# Fitting a helical minibinder to a putative esterase

How can a helical protein grip a surface where nonpolar strands run into polar, charged loops? Covering nonpolar side chains can favor binding, but any polar group buried along with them loses its water and needs a new partner. That is the problem posed by this site on a putative esterase, whose sequence here may be one domain of the protein.

Target: MSLWRTVPDIEQINARQKNTIGEVLDIRFEGFDDESLTASMVVDHRTHQPYGLLHGGASVVLAETVGSVASYLCIDPSKFYCVGLEINANHLRGVRSGRVTAVARAIHIGRTTHVWDIRLTSDEGKASCVSRLTMAVVPLGENPPAR

Starting minibinder: GSRAELEAWFERNRERLREAYRRNPNASLATYFLAFDELAEEAEELGLDFDGFYAAFVRDLADYIGSGDRSEAAFERFLDRLRERFDALLRAAQ

Predicted structure:
């Protein structure tokens, strides 16, 4: 049974990154399966902290981005939208270059909340960050936000 | 679930909101979204209109947040509205 209410369209998802922080940090959705969504992000001067390691905050941007899109794909967008409530992260290993890849998997998909487990790995396959994202599922009002 | 179980659930959550307010009148109430997944499951089992309740709650919460009024009186009015919405949810079971 697929997790997704809307089958992920990677090309369309990536097109929606235009004019967002995702474009600035070169976040790229890579693929999906029935239980997960995958995106990567560049590790270079755009995402470095002052000592030349991937900035922990940039990792959190990637985690929030992939988890938020995953939540959107699990709801009926004609009736609801998603907003982030809380994210936490543990930074396990520094990364200097290449890309980091985030895989989001659902811990909980409820009527009013989603909880995501998001794991980031380096090109060498080593864990760099573990994150948990909580999203609220909110009914569209008379003036829904832009998607 | 039973009506008595729903009442107990509601009173526990109302007291949690009061405790959060006493610690910090500006505390975020958004974590209450997590608590409503339990209510949603019980409401479906009992044939109650959870979607109507939740939409009304979201409007009430948005009004409380948007007012900027964090006085105890404003907070208690928000809790009174939440009680009213919960009572309406339970009346639909009859």
């Amino acid at each position: 049974m697929s997790l997704w209410r809307t089958v992920p369209d990677i090309e369309q998802i990536n097109a929606r990154q235009k004019n967002t922080i995702g474009e600035v940090l070169d976040i790229r959705f890579e693929g999906f399966d029935d239980e997960s969504l995958t995106a990567s992000m560049v590790v270079d001067h755009r995402t470095h902290q002052p000592y030349g390691l991937l900035h922990g905050g940039a990792s959190v941007v990637l985690a929030e981005t992939v988890g938020s899109v995953a939540s959107y794909l699990c709801i009926d967008p004609s009736k609801f939208y998603c907003v982030g409530l809380e994210i936490n992260a543990n930074h396990l290993r520094g990364v200097r270059s290449g890309r980091v890849t985030a895989v989001a998997r659902a811990i909980h998909i409820g009527r009013t909340t989603h909880v995501w487990d998001i794991r980031l790995t380096s090109d060498e396959g080593k864990a760099s960050c573990v994150s948990r994202l909580t999203m609220a599922v909110v009914p569209l009002g008379e003036n829904p936000p832009a998607r | 679930g039973s009506r008595a179980e729903l009442e107990a659930w509601f009173e526990r959550n109302r007291e949690r909101l009061r405790e959060a307010y006493r610690r910090n009148p500006n505390a975020s109430l958004a974590t209450y979204f997590l608590a409503f997944d339990e209510l949603a499951e019980e409401a479906e089992e009992l044939g109650l209109d959870f979607d109507g309740f939740y939409a009304a709650f979201v409007r009430d919460l948005a009004d409380y947040i948007g007012s900027g009024d964090r006085s105890e009186a404003a907070f208690e009015r928000f809790l009174d509205r939440l009680r009213e919405r919960f009572d309406a949810l339970l009346r639909a079971a009859q």

All structures and effects on binding described here come from computer prediction, not from experiment. The 94-residue binder meets the target with helices 2 and 3. Each candidate is compared with the parent sequence, the best design up to that point.

## The middle of helix 2

What does F33L/D37N, a pair of mutations in helix 2, do? It is predicted to weaken binding, and no reliable complex emerges. In the parent sequence, binder F33 rests on target L85 and A136, while binder D37 hydrogen-bonds to target H108 and T112 and the backbone of R111 and T112. Leucine offers less surface and asparagine lacks the charge, so either could be responsible.

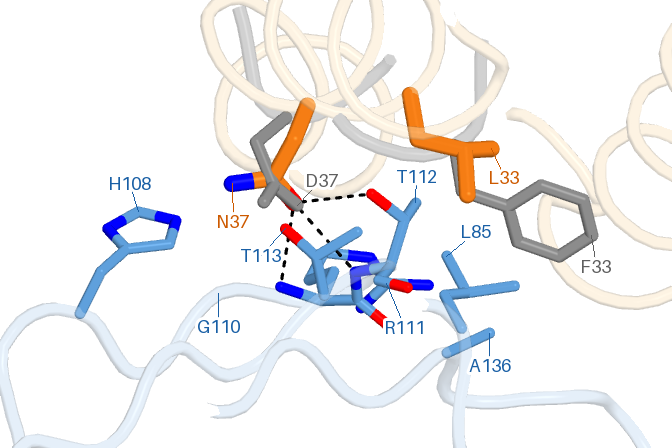
F33L/D37N near target L85, H108, R111, T112 and A136, with old side chains in gray, new ones in orange and target residues in blue. Only one of the repeated predictions is pictured each time, with dashes for its possible hydrogen bonds; a bond that most other predictions lack is treated as absent in the text.

How does F33M/F50Y, spanning helices 2 and 3, fare? This candidate is predicted to bind more weakly, with its placement uncertain. Methionine trades the rigid ring at 33 for a flexible chain, and tyrosine adds a hydroxyl where binder F50 lies against target R111 and T112. Their effects cannot be separated.

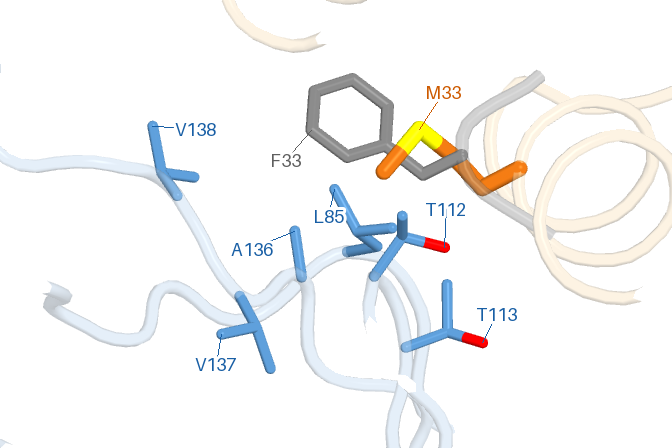
F33M with target L85, T112, T113 and A136.

Could the all-nonpolar pair L34F/D37I suit helix 2? Weaker binding is predicted, again without a trustworthy arrangement. Binder L34 touches target T113, where a ring may be too bulky, and an isoleucine side chain cannot make the hydrogen bonds of binder D37.

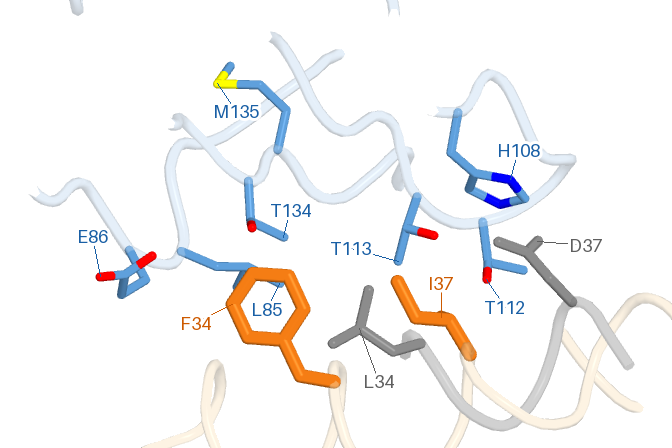
L34F/D37I, laid onto the parent's pose, near target H108, T112 and T113.

What about D37Y alone? It is predicted to weaken binding greatly, leaving no dependable complex. The small carboxylate of aspartate can accept several hydrogen bonds from the target loop around R111 and T112, a job that a large, neutral ring probably cannot do.

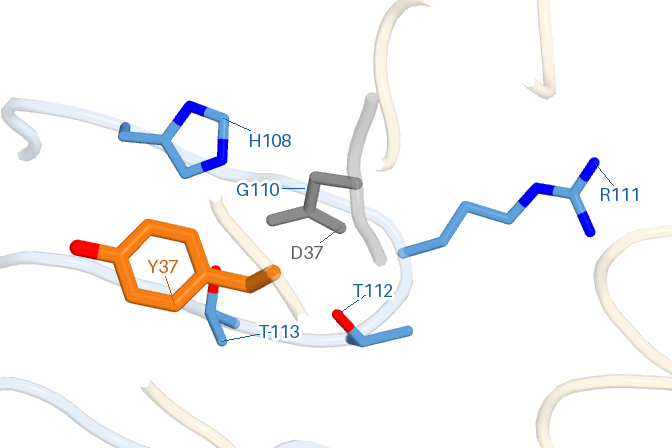
D37Y, laid onto the parent's pose, beside target H108 and G110 through T113.

## Helix 3 and the start of helix 2

Does A62G in helix 3 matter? Predicted binding stays about the same, and the parent sequence is kept. Neither residue makes steady contact with the target, so the lost methyl group apparently costs little.

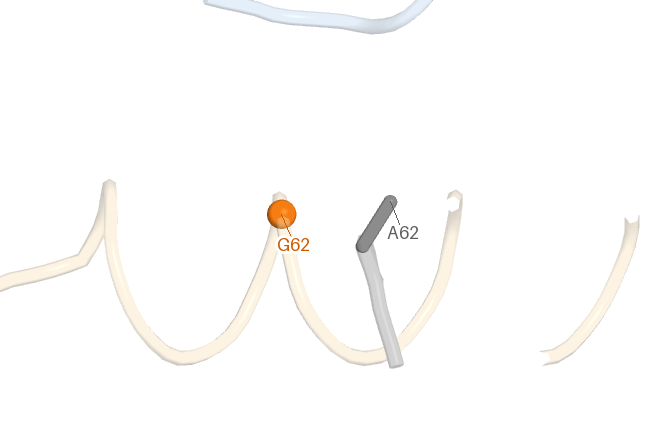
A62G, with no target residue close enough to draw.

What happens when A30N/F33Q puts two amides into helix 2? The pair is predicted to weaken binding, and the binder's position becomes doubtful. Binder A30 and F33 both touch target L85, whose hydrocarbon side chain offers an amide no hydrogen bond. That mismatch is plausible, though neither mutation is isolated.

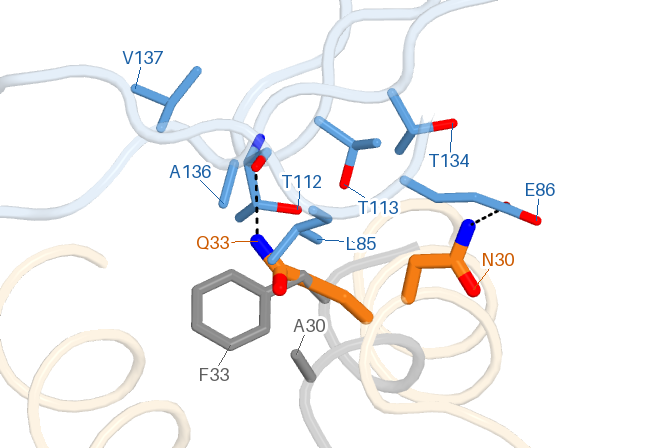
A30N/F33Q near target L85, E86, T134 and A136.

And F33N/Y54K, with one mutation in each contacting helix? It is predicted to bind far more weakly, with no convincing fit. Binder Y54 lies on target T112 and P139 and hydrogen-bonds to the backbone of V137. Removing its ring together with that of binder F33 probably strips away much of the packing.

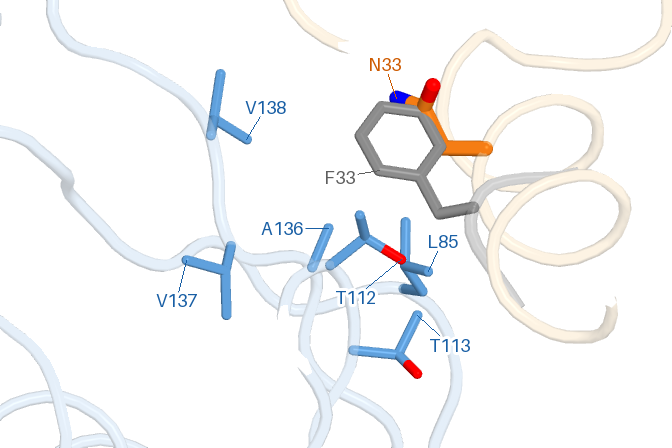
F33N, laid onto the parent's pose, near target L85, T112 and A136.

What comes of A30S/A73E, in helices 2 and 4? The pair is predicted to strengthen binding and becomes the parent sequence. Where alanine touched target L85, binder S30 hydrogen-bonds to target E86 and sits against T134. Binder S28 also bonds to target E86, and binder D37 gains a bond to the target's T113 backbone, while binder F33 loses its backbone bond to target T112. Position 73 has no steady contact before or after, which makes serine the likelier contributor without proving it.

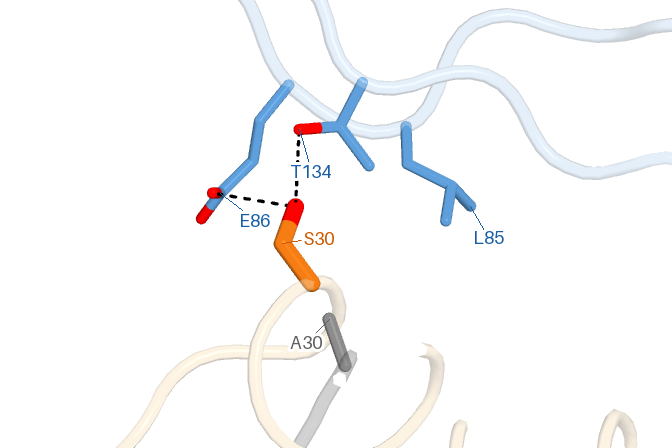
A30S with target L85, E86 and T134, the old binder laid onto the new pose.

## The polar positions along helix 2

Would D37S serve in the middle of this helix? The prediction is much weaker binding, with no credible complex. Binder D37 now bonds to the target backbone at R111, T112 and T113, plus the side chains of H108 and T112. One short, neutral hydroxyl seems unable to replace that network.

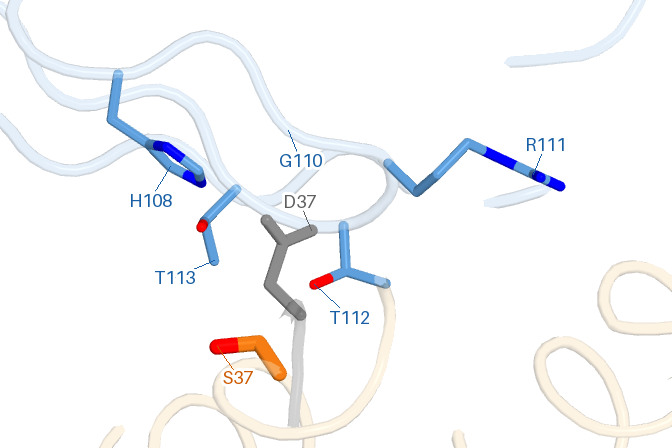
D37S facing target H108 and G110 through T113.

What if D37G removes the side chain altogether? This too is predicted to weaken binding sharply, and the docking is unreliable. Glycine leaves those target groups without their partner and may loosen the helix. Since small and large replacements both fare poorly, crowding alone is an unlikely explanation.

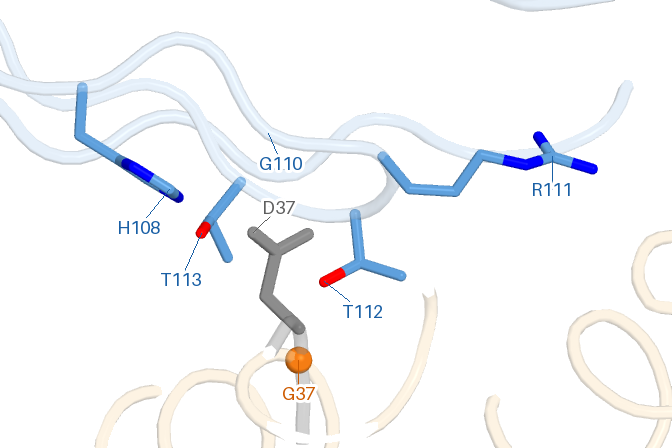
D37G beside target H108 and G110 through T113.

How does S30L play out near the start of helix 2? The candidate is predicted to bind more weakly. Leucine reaches target L85 but gives up serine's hydrogen bond to target E86 and its contact with T134. Binder S28 also lets go of target E86, and binder F33 leaves target L85. The inference is that a small hydroxyl suits this spot better than nonpolar bulk.

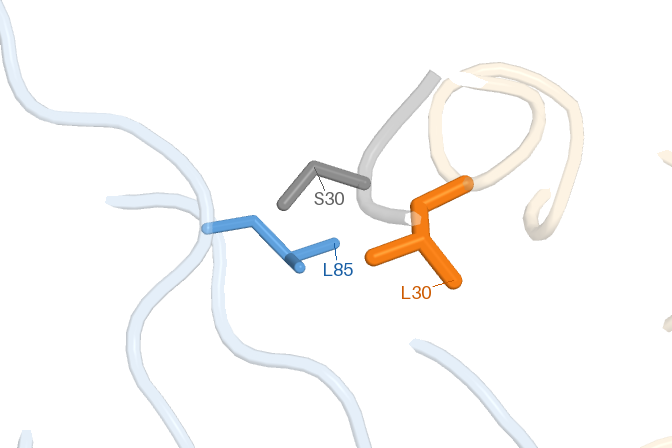
S30L with target L85, the old binder laid onto the new pose.

What is the effect of D37E/D80R, in helices 2 and 4? Binding is predicted to be far weaker, and no clear binding mode appears. Binder D80 has no steady target contact, so suspicion falls on glutamate, whose extra carbon may push the carboxylate out of register with the target loop. An indirect effect of the arginine remains possible.

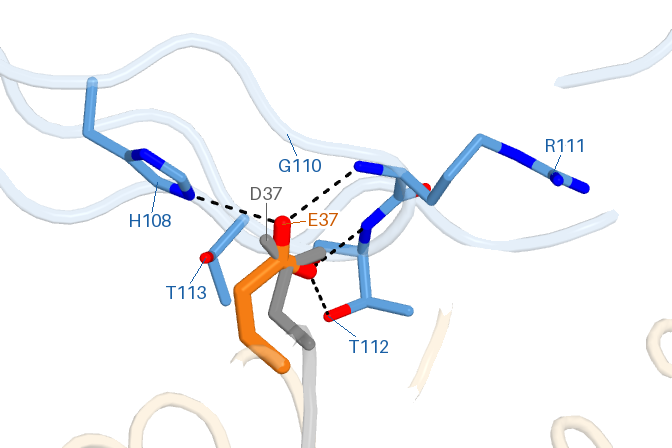
D37E against target H108 and G110 through T113.

Farther along helix 2, what does E44F do? It is predicted to weaken binding. The ring lies against target R111, but the salt bridge that binder E44 made to it is gone. Binder E41 forms a new bridge to that arginine while binder D51 loses its own. Packing appears to be a poor substitute for charge pairing here.

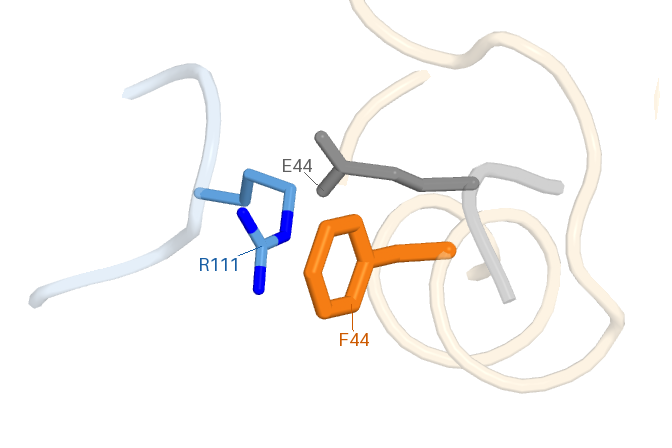
E44F next to target R111.

## Helix 3 and the rim of the interface

How does Y54H in helix 3 compare? It is predicted to bind more tightly and is carried forward. Histidine keeps tyrosine's contacts with target T112, V137 and P139 and the bond to the V137 backbone. It drops a bond to the target's T112 backbone but gains contact with target F80. Elsewhere, binder L29 reaches target L85 and binder F33 settles against target T112, though binder S28 releases target E86. The smaller polar ring may let the helices seat better.

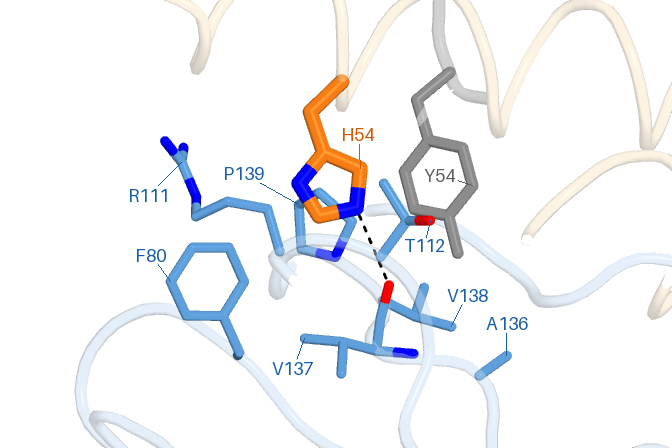
Y54H among target F80, T112, V137 and P139.

What follows from D37E/H54F, across both helices? The pair is predicted to weaken binding greatly, with no reliable placement. Glutamate again lengthens the side chain facing the target loop, and phenylalanine's ring cannot hydrogen-bond to the target's V137 backbone. Either change, or both, could account for the loss.

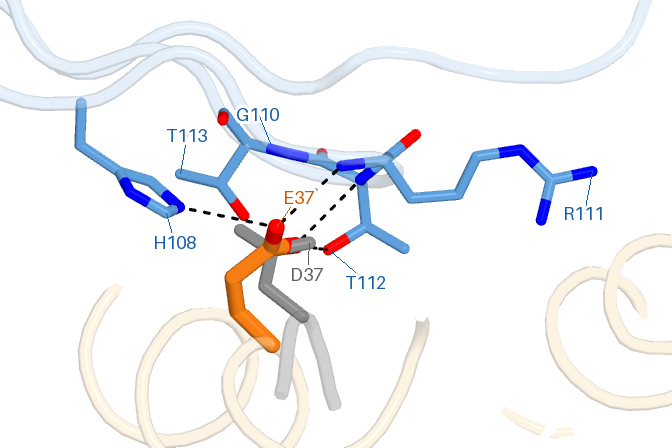
D37E near target H108 and G110 through T113.

What about trimming both helices with L29A/A62G? This candidate is predicted to bind much more tightly and becomes the parent sequence. Binder L29 touched target L85, P145 and R147, and alanine keeps only R147. Binder A62 had come to rest on target P145, whereas glycine just grazes P145 and A146. Binder S28 regains its bond to target E86, and binder S30 gains contact with target L85 and T134.

Less bulk may ease the fit against this target loop, but the contacts do not fully explain the gain. A62G alone made little difference earlier, yet position 62 was then out of contact, so L29A cannot take sole credit.

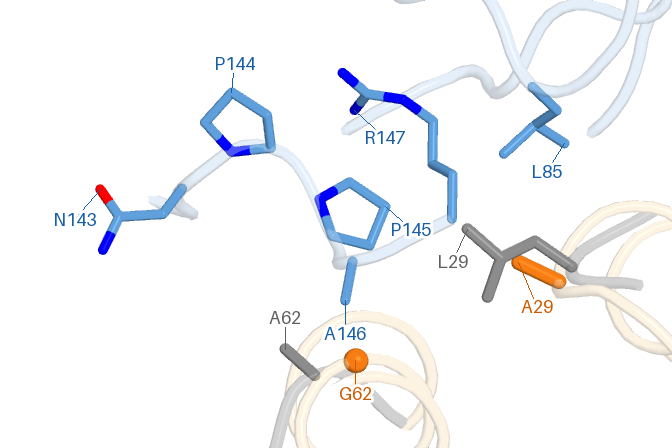
L29A/A62G near target L85, P145, A146 and R147.

Does adding a positive charge to helix 3 with A55K change anything? Predicted binding is essentially unchanged, so alanine stays. Binder A55 touches target P139 and E142, while lysine touches only P139 and forms no salt bridge with the nearby glutamate.

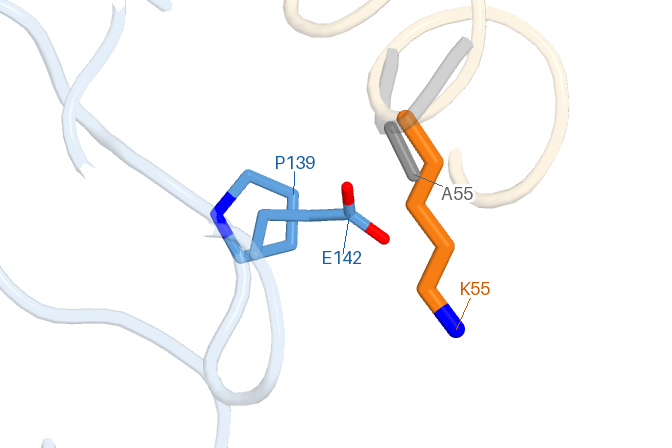
A55K with target P139 and E142.

## The whole interface

The best design carries L29A/A30S/Y54H/A62G/A73E. It is predicted to bind far more tightly than the starting design, and its modelled interface is confident.

Final minibinder: GSRAELEAWFERNRERLREAYRRNPNASASTYFLAFDELAEEAEELGLDFDGFHAAFVRDLGDYIGSGDRSEEAFERFLDRLRERFDALLRAAQ

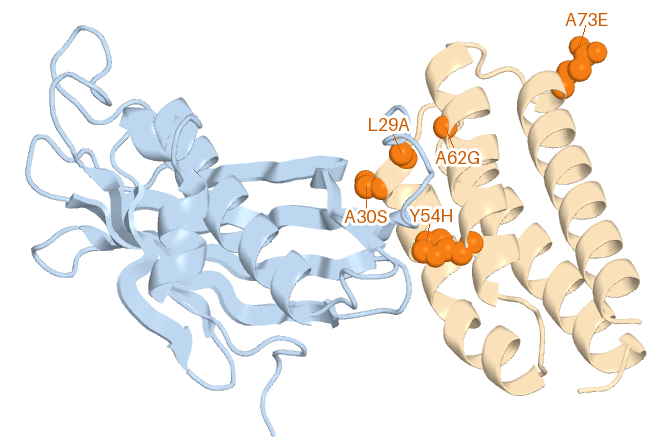
The final complex, with the target in pale blue, the binder in pale orange and side chains that differ from the start as orange spheres.

What does this target want from a binder? Above all, the predictions favor aspartate at binder position 37, hydrogen-bonding to target H108 and the R111–T113 stretch. Around it, they favor acids at binder positions 44 and 51 to pair with target R111, serine at 30 to meet target E86, and histidine at 54 to fit among target F80, V137 and P139. Binder F33, L34 and F50 supply nonpolar packing, although mutations there are tested only in pairs. At the rim, small residues at binder positions 29 and 62 are favored together.

The predictions disfavor every tested replacement of binder D37, even glutamate and asparagine within their pairs. They also argue against exchanging the polar contacts at binder positions 30 and 44 for hydrophobic bulk.